An exposed set of strands and loops poses a mixed chemical problem: nonpolar side chains lie beside charged ones, and a binder has to cover the former without leaving the latter stripped of water and unpaired. Here that surface belongs to the autophagy-related protein 13-like protein from Spirurina, and the binder is a nanobody.

Target sequence, possibly a single domain: MCEASSSAQAYKQFAKFAKFFTTRLVQAVVQSRLGQALVQPCCTQPDASDWFNMRIDELGEIAAYMRANVPRYPPMSSCLTLDFLLNTADGDVLPLESWCVRFDCADVDASVNIRTQMYHQLGTMLKSAISASRVTPTYRYYARKQSPDTFIILYRVCEGEPKLDLGEGQRKFRIGVVPSPFGSLRVDLSYRTRMEILQ

Starting nanobody: QVQLVESGGGLVQPRGSLRLSCAASGFTVEYYRVSWYRQAPGKEREMVSTIQILNDITNYSDSVKGRFTISRDNAKNTVYLHMNSLKPEDTAVYYCNARNPLEDPWGQGTQVTVSS

Co-folded model of the target and the binder:
Amino acid sequence: MCEASSSAQAYKQFAKFAKFFTTRLVQAVVQSRLGQALVQPCCTQPDASDWFNMRIDELGEIAAYMRANVPRYPPMSSCLTLDFLLNTADGDVLPLESWCVRFDCADVDASVNIRTQMYHQLGTMLKSAISASRVTPTYRYYARKQSPDTFIILYRVCEGEPKLDLGEGQRKFRIGVVPSPFGSLRVDLSYRTRMEILQ
Amino acid sequence: QVQLVESGGGLVQPRGSLRLSCAASGFTVEYYRVSWYRQAPGKEREMVSTIQILNDITNYSDSVKGRFTISRDNAKNTVYLHMNSLKPEDTAVYYCNARNPLEDPWGQGTQVTVSS
């Protein structure tokens, strides 16, 4: 009885951290495509907006989109995919990149403390994701050049594995893997490398 | 290597029907804008129909509205042009084009002849 209650409470904490990590990741990566700078807190006390010791402003439009379109998060689902596409004024679409948060329930590490080790490692993985988001061709070539008259970057979040066709020469990059007693969380990034738009 | 192959052209009687196919290889057609164009002898190539597959947004030229239907089958990586109520004026080489901001591949064309 006590063991079952402890396991249930530990799982609830694990799922809470996984969900907050996923929502902070989506906020940070989507905002980087809008050209907004992310600000790290200098001296703040932790609160809901400062999860993982990082200040990431929550944009209401993104939060509303997530509530309307994403019914389940890892670990409740095995994968969540964040896609970016370029949409030209003429209506053409170009897949740009996919970010995936994967949960592997078979990859268990019972030695991991959720409130300390996992929490810290999620913060590290979030920082790695933010850094990676700023060096992709999408960020370097298109994020600051958007306009209604040329092109805009669209995003979508879907449950399941990535399905975008990123073309020949795509690159894949593992942002990180965070172990836990219930399974591992992994963030993967795939992106298109052939980016020069036809004139 | 992106490639498009048209098929289904041929000789047909007036008021007849044909289905053209545009099969794509080397890329996923779902993420492209696919268009049918046609070119009659001595005329400029003209757009017939287009589909933005991801959103299922379709357009038709005025000369074919109500007679032609563009459709897709993502599992077969193929786009179709269903041509009904064919007229001699529809005689042309029909080309399939798939377009995104980086690439603009074309097929070799398929002849459609509507006998007068």

All structures and binding outcomes here are computed, not measured. Numbering is sequential along each chain and follows no antibody scheme. Each candidate is made from the reference, the best design so far. The first reference is the starting nanobody, which cannot be placed reliably on the target.

## Candidate 1: T28V

T28V, in CDR1, is predicted to enhance affinity. The nanobody now takes a defined position, with V28 resting against target D165 and hydrogen bonding to it through the backbone. Threonine could make that bond too, so the contacts do not fully explain the gain. V28 is carried forward.

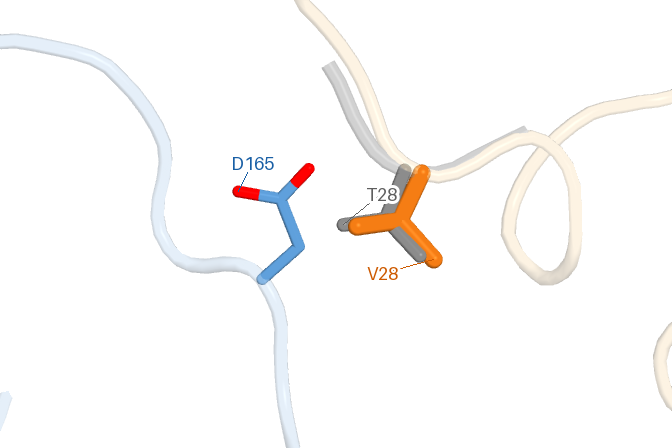
T28V beside target D165, with the old side chain in gray, the new one in orange and the target in blue. In every panel, a dashed line is a polar contact in that particular model; only those that persist from model to model count as bonds in the text.

## Candidate 2: N100T

After N100T, in CDR3, predicted binding is far worse than that of the reference. N100 only grazes target D92, V93, L94 and L198, yet with threonine no reliable complex emerges. The asparagine may support the shape of its own loop, and it stays.

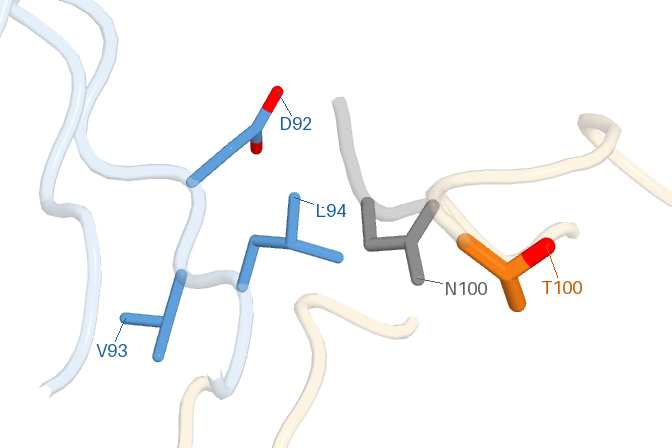
N100T overlaid on the reference pose, near target D92, V93 and L94.

## Candidate 3: N55F

With N55F, in CDR2, the modelled interaction is reinforced. N55 has no lasting contact, whereas F55 lies against target N87, V93 and L154, plausibly shielding nonpolar surface from water. Elsewhere, binder Y31 gains a hydrogen bond to target R156. F55 joins the reference.

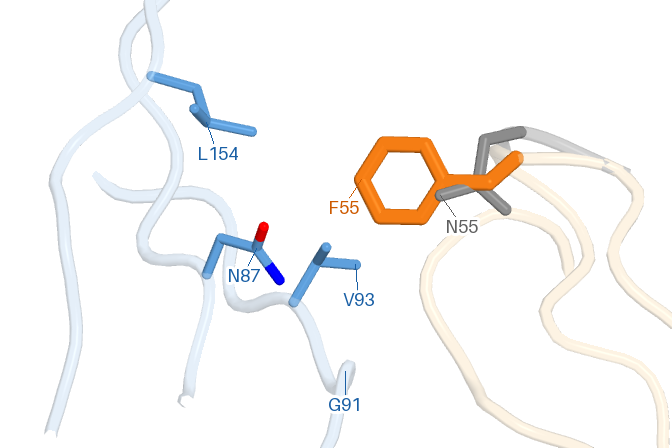
N55F among target N87, G91, V93 and L154.

## Candidate 4: F55Y

F55Y is computed to be an affinity-neutral substitution. Tyrosine keeps the packing against target N87 and V93 and adds a hydrogen bond to N87, but loses L154. The polar gain may offset the nonpolar loss. The reference keeps F55.

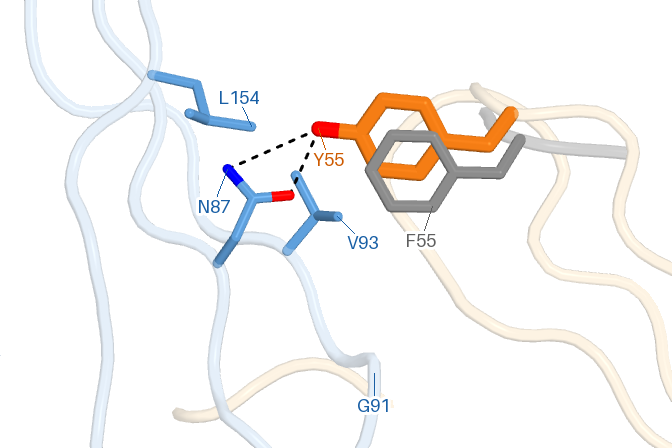
F55Y among target N87, G91, V93 and L154.

## Candidate 5: N100Y

After N100Y, expected binding falls far below that of the reference. The light contacts of N100 around target D92 to L94 give way to an uncertain placement of the whole nanobody. With both a small branched residue and a large ring disfavored, the loop may depend on asparagine's particular geometry. N100 remains.

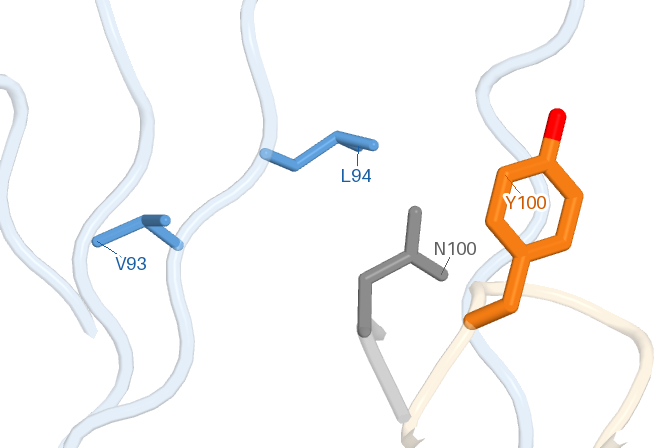
N100Y overlaid on the reference pose, near target V93 and L94.

## Candidate 6: Q52R

Q52R, in CDR2, strengthens the predicted interaction. Glutamine's hydrogen bond to the backbone of target G91 becomes a packing contact, and binder F55 loses touch with target N87. These changes do not explain the improvement. Arginine's positive charge may suit the nearby target acids D90 and D92, although it forms no salt bridge. R52 is adopted.

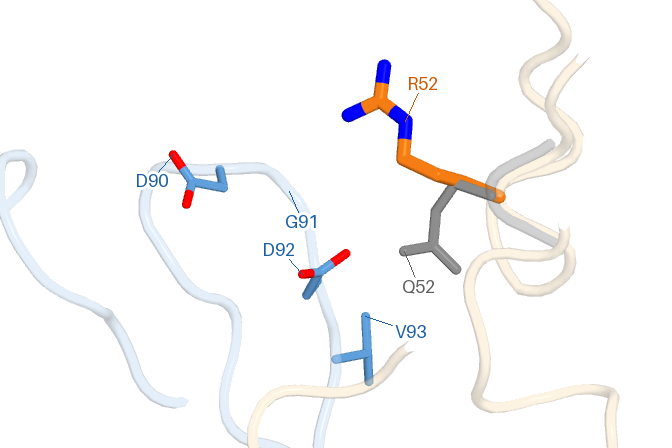
Q52R beside target D90, G91, D92 and V93.

## Candidate 7: F55H

F55H is predicted to reduce affinity. Histidine keeps target V93 and hydrogen bonds to N87, but gives up L154. The hydrogen bond to the target D90 backbone also passes from binder R33 to R52. Tyrosine makes a similar trade of L154 for a hydrogen bond at no cost, though in an earlier reference, so histidine's smaller, more polar ring or the rearrangement nearby may be responsible. F55 stays.

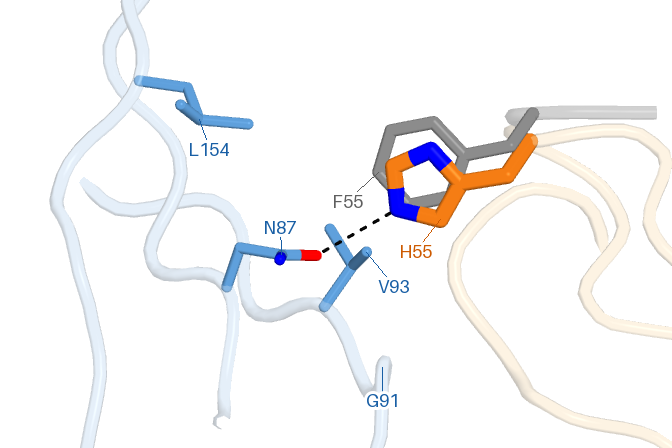
F55H among target N87, G91, V93 and L154.

## Candidate 8: P101V

After P101V, in CDR3, modelled binding is far weaker than that of the reference. Proline nestles among target T88, D92, V93, L94 and I197, while valine misses T88 and I197. Proline's ring also restricts the backbone, so the substitution probably costs both fit and loop rigidity. P101 is retained.

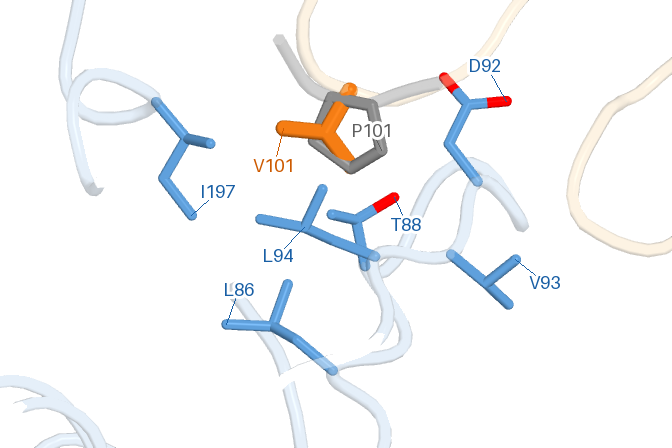
P101V with target L86, T88, D92, V93, L94 and I197.

## Candidate 9: P101F

P101F severely undermines the predicted interaction. In place of proline's close fit, there is no dependable binding arrangement to inspect. Valine and phenylalanine are both nonpolar, which suggests that this position needs proline's shape more than hydrophobicity alone. The reference is unchanged.

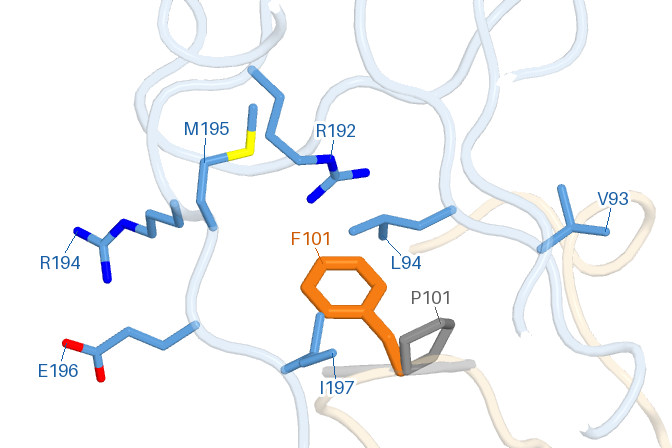
P101F overlaid on the reference pose, near target residues including V93, L94, R192 and I197.

## Candidate 10: R52T

R52T is computed to reduce affinity sharply. R52 leans on target G91, whereas the threonine variant has no settled position on the target. A short, neutral side chain may lack both the reach and the charge for this acidic turn. R52 stays.

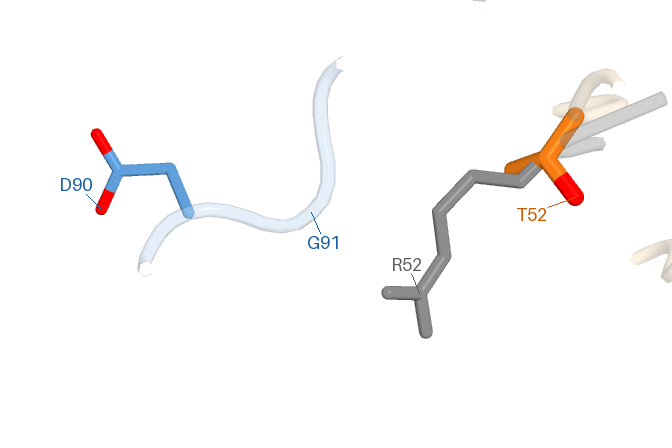
R52T beside target D90 and G91.

## Candidate 11: R52L

After R52L, predicted binding is worse than that of the reference. Leucine touches target G91 as arginine does, so that contact cannot account for the difference. Arginine's advantage over glutamine, threonine and leucine is consistent with a role for length or positive charge. R52 is kept.

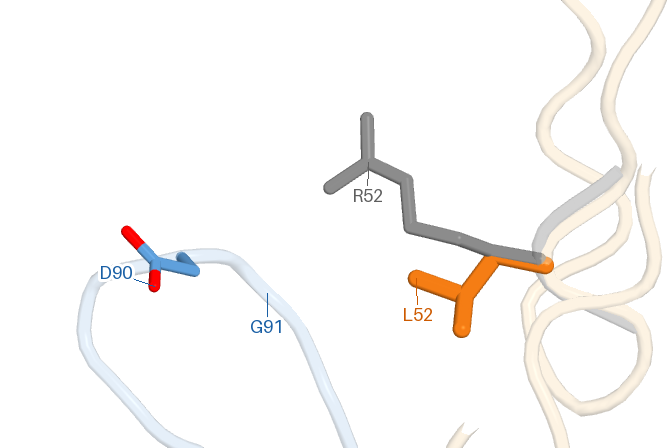
R52L beside target D90 and G91.

## Candidate 12: L102V

With L102V, in CDR3, the modelled interaction is weakened. Leucine spans target L94, R192, E196 and I197, but valine meets only L94. One carbon shorter, it apparently cannot bridge from the strand to the target's C-terminal segment. L102 remains.

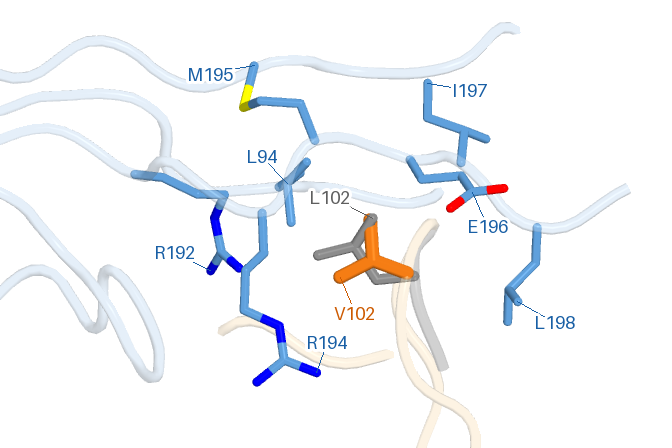
L102V with target residues including L94, R192, E196 and I197.

## Candidate 13: Y32R and D104N

Together, Y32R in CDR1 and D104N in CDR3 are predicted to enhance affinity. Y32 only brushes target D165, and R32 has no persistent partner on the target. Position 104 has none before or after, so direct contacts leave the gain unexplained. Both substitutions make the binder more positive, which may suit the site's acidic residues, but neither is tested alone. Both enter the reference.

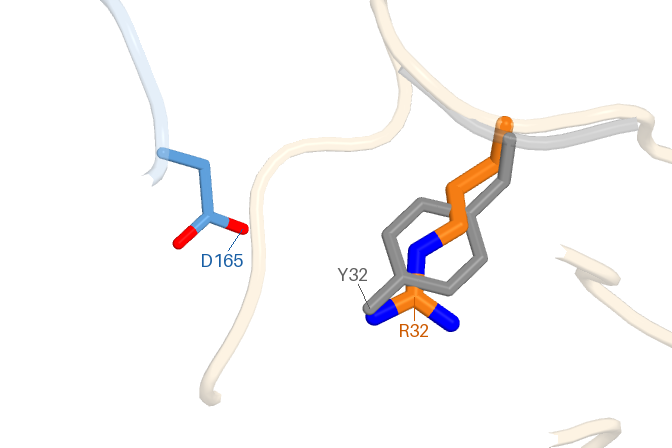
Y32R near target D165.

## Candidate 14: Y31H

After Y31H, in CDR1, computed binding is weaker than that of the reference. Tyrosine lies against target L85, P95, L164 and D165, and hydrogen bonds to R156 and the K163 backbone. Histidine retains only P95 and L164, probably because it is too short to reach the rest. Y31 stays.

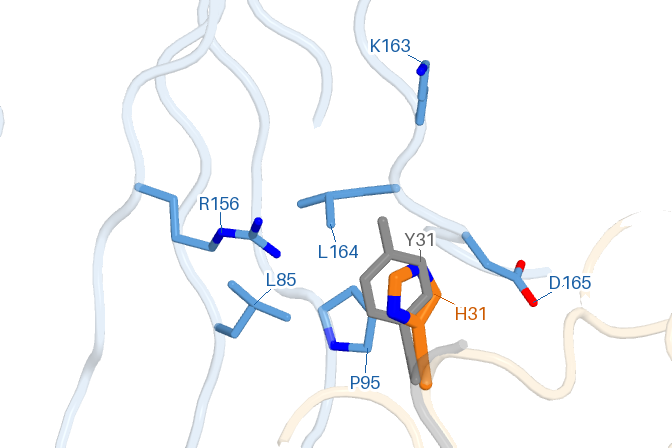
Y31H among target L85, P95, R156, K163, L164 and D165.

## Candidate 15: R33Y

R33Y, in CDR1, greatly undermines the predicted interaction. R33 forms a salt bridge with target D92 and a hydrogen bond to the D90 backbone. With tyrosine, the complex is no longer modelled reliably, plausibly because a neutral ring cannot replace that charge pairing. R33 is retained.

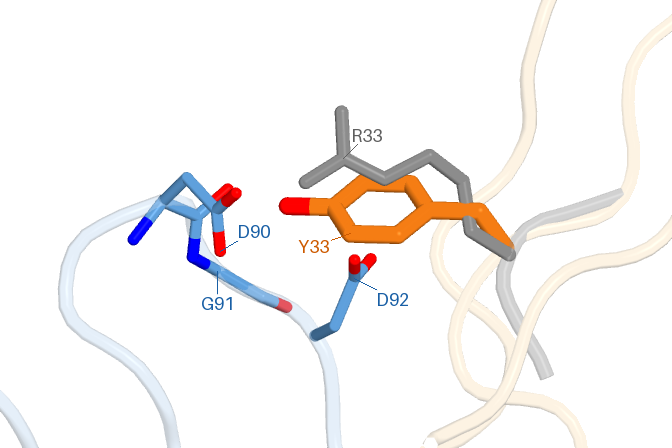
R33Y overlaid on the reference pose, beside target D90, G91 and D92.

## Candidate 16: Y31M

Y31M is expected to cause a large loss of affinity. The variant finds no well-defined position on the target. Methionine has neither tyrosine's flat ring for packing near target P95 and L164 nor its hydrogen-bonding hydroxyl, and the milder loss with histidine suggests that a ring preserves part of the fit. Y31 remains.

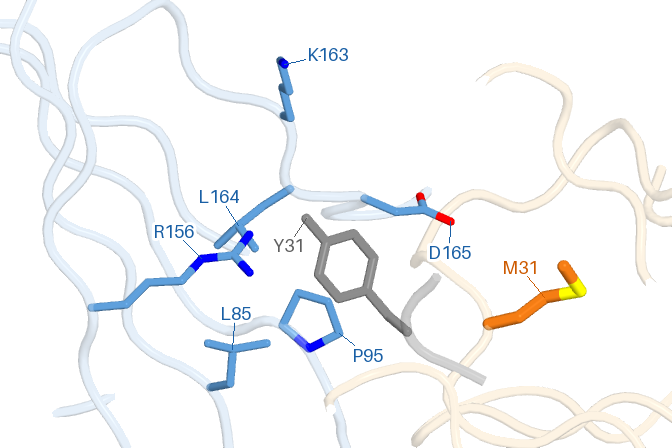
Y31M overlaid on the reference pose, among target L85, P95, R156, K163, L164 and D165.

## The final design

Candidate 13 is the best overall, carrying T28V, Y32R, Q52R, N55F and D104N. Its predicted binding is far better than that of the starting nanobody, and its interface is modelled with confidence.

Final sequence: QVQLVESGGGLVQPRGSLRLSCAASGFVVEYRRVSWYRQAPGKEREMVSTIRILFDITNYSDSVKGRFTISRDNAKNTVYLHMNSLKPEDTAVYYCNARNPLENPWGQGTQVTVSS

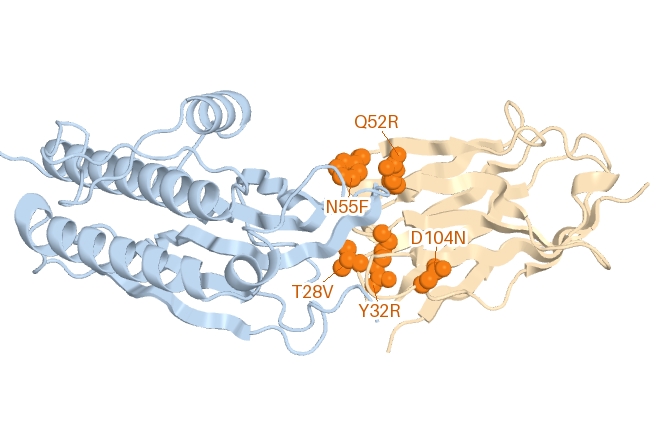
The final complex, with the target in pale blue, the binder in pale orange and the side chains that differ from the start as orange spheres.

## What this target wants

The predictions favor closely fitted nonpolar side chains over the target's strands. Binder Y31 combines ring packing with hydrogen bonds to target R156 and K163. Binder position 55 suits phenylalanine or tyrosine, with the final F55 covering target N87, V93 and L154. In CDR3, a compact P101 and a full-length L102 cover target L94 and I197. At the edge of CDR1, V28 is favored over threonine beside target D165.

Around the target's acidic D90 to D92 turn, the predictions favor arginine at binder positions 33 and 52. Binder R99 also pairs with target D92, and binder L54 touches target V93, though neither is varied. R32 and N104 are supported only as a pair.

The substitutions to avoid, by these predictions, are those that remove the arginines at 33 or 52, shorten L102, shrink or remove the rings at 31 or 55, or disturb N100 and P101, even though N100 hardly meets the target.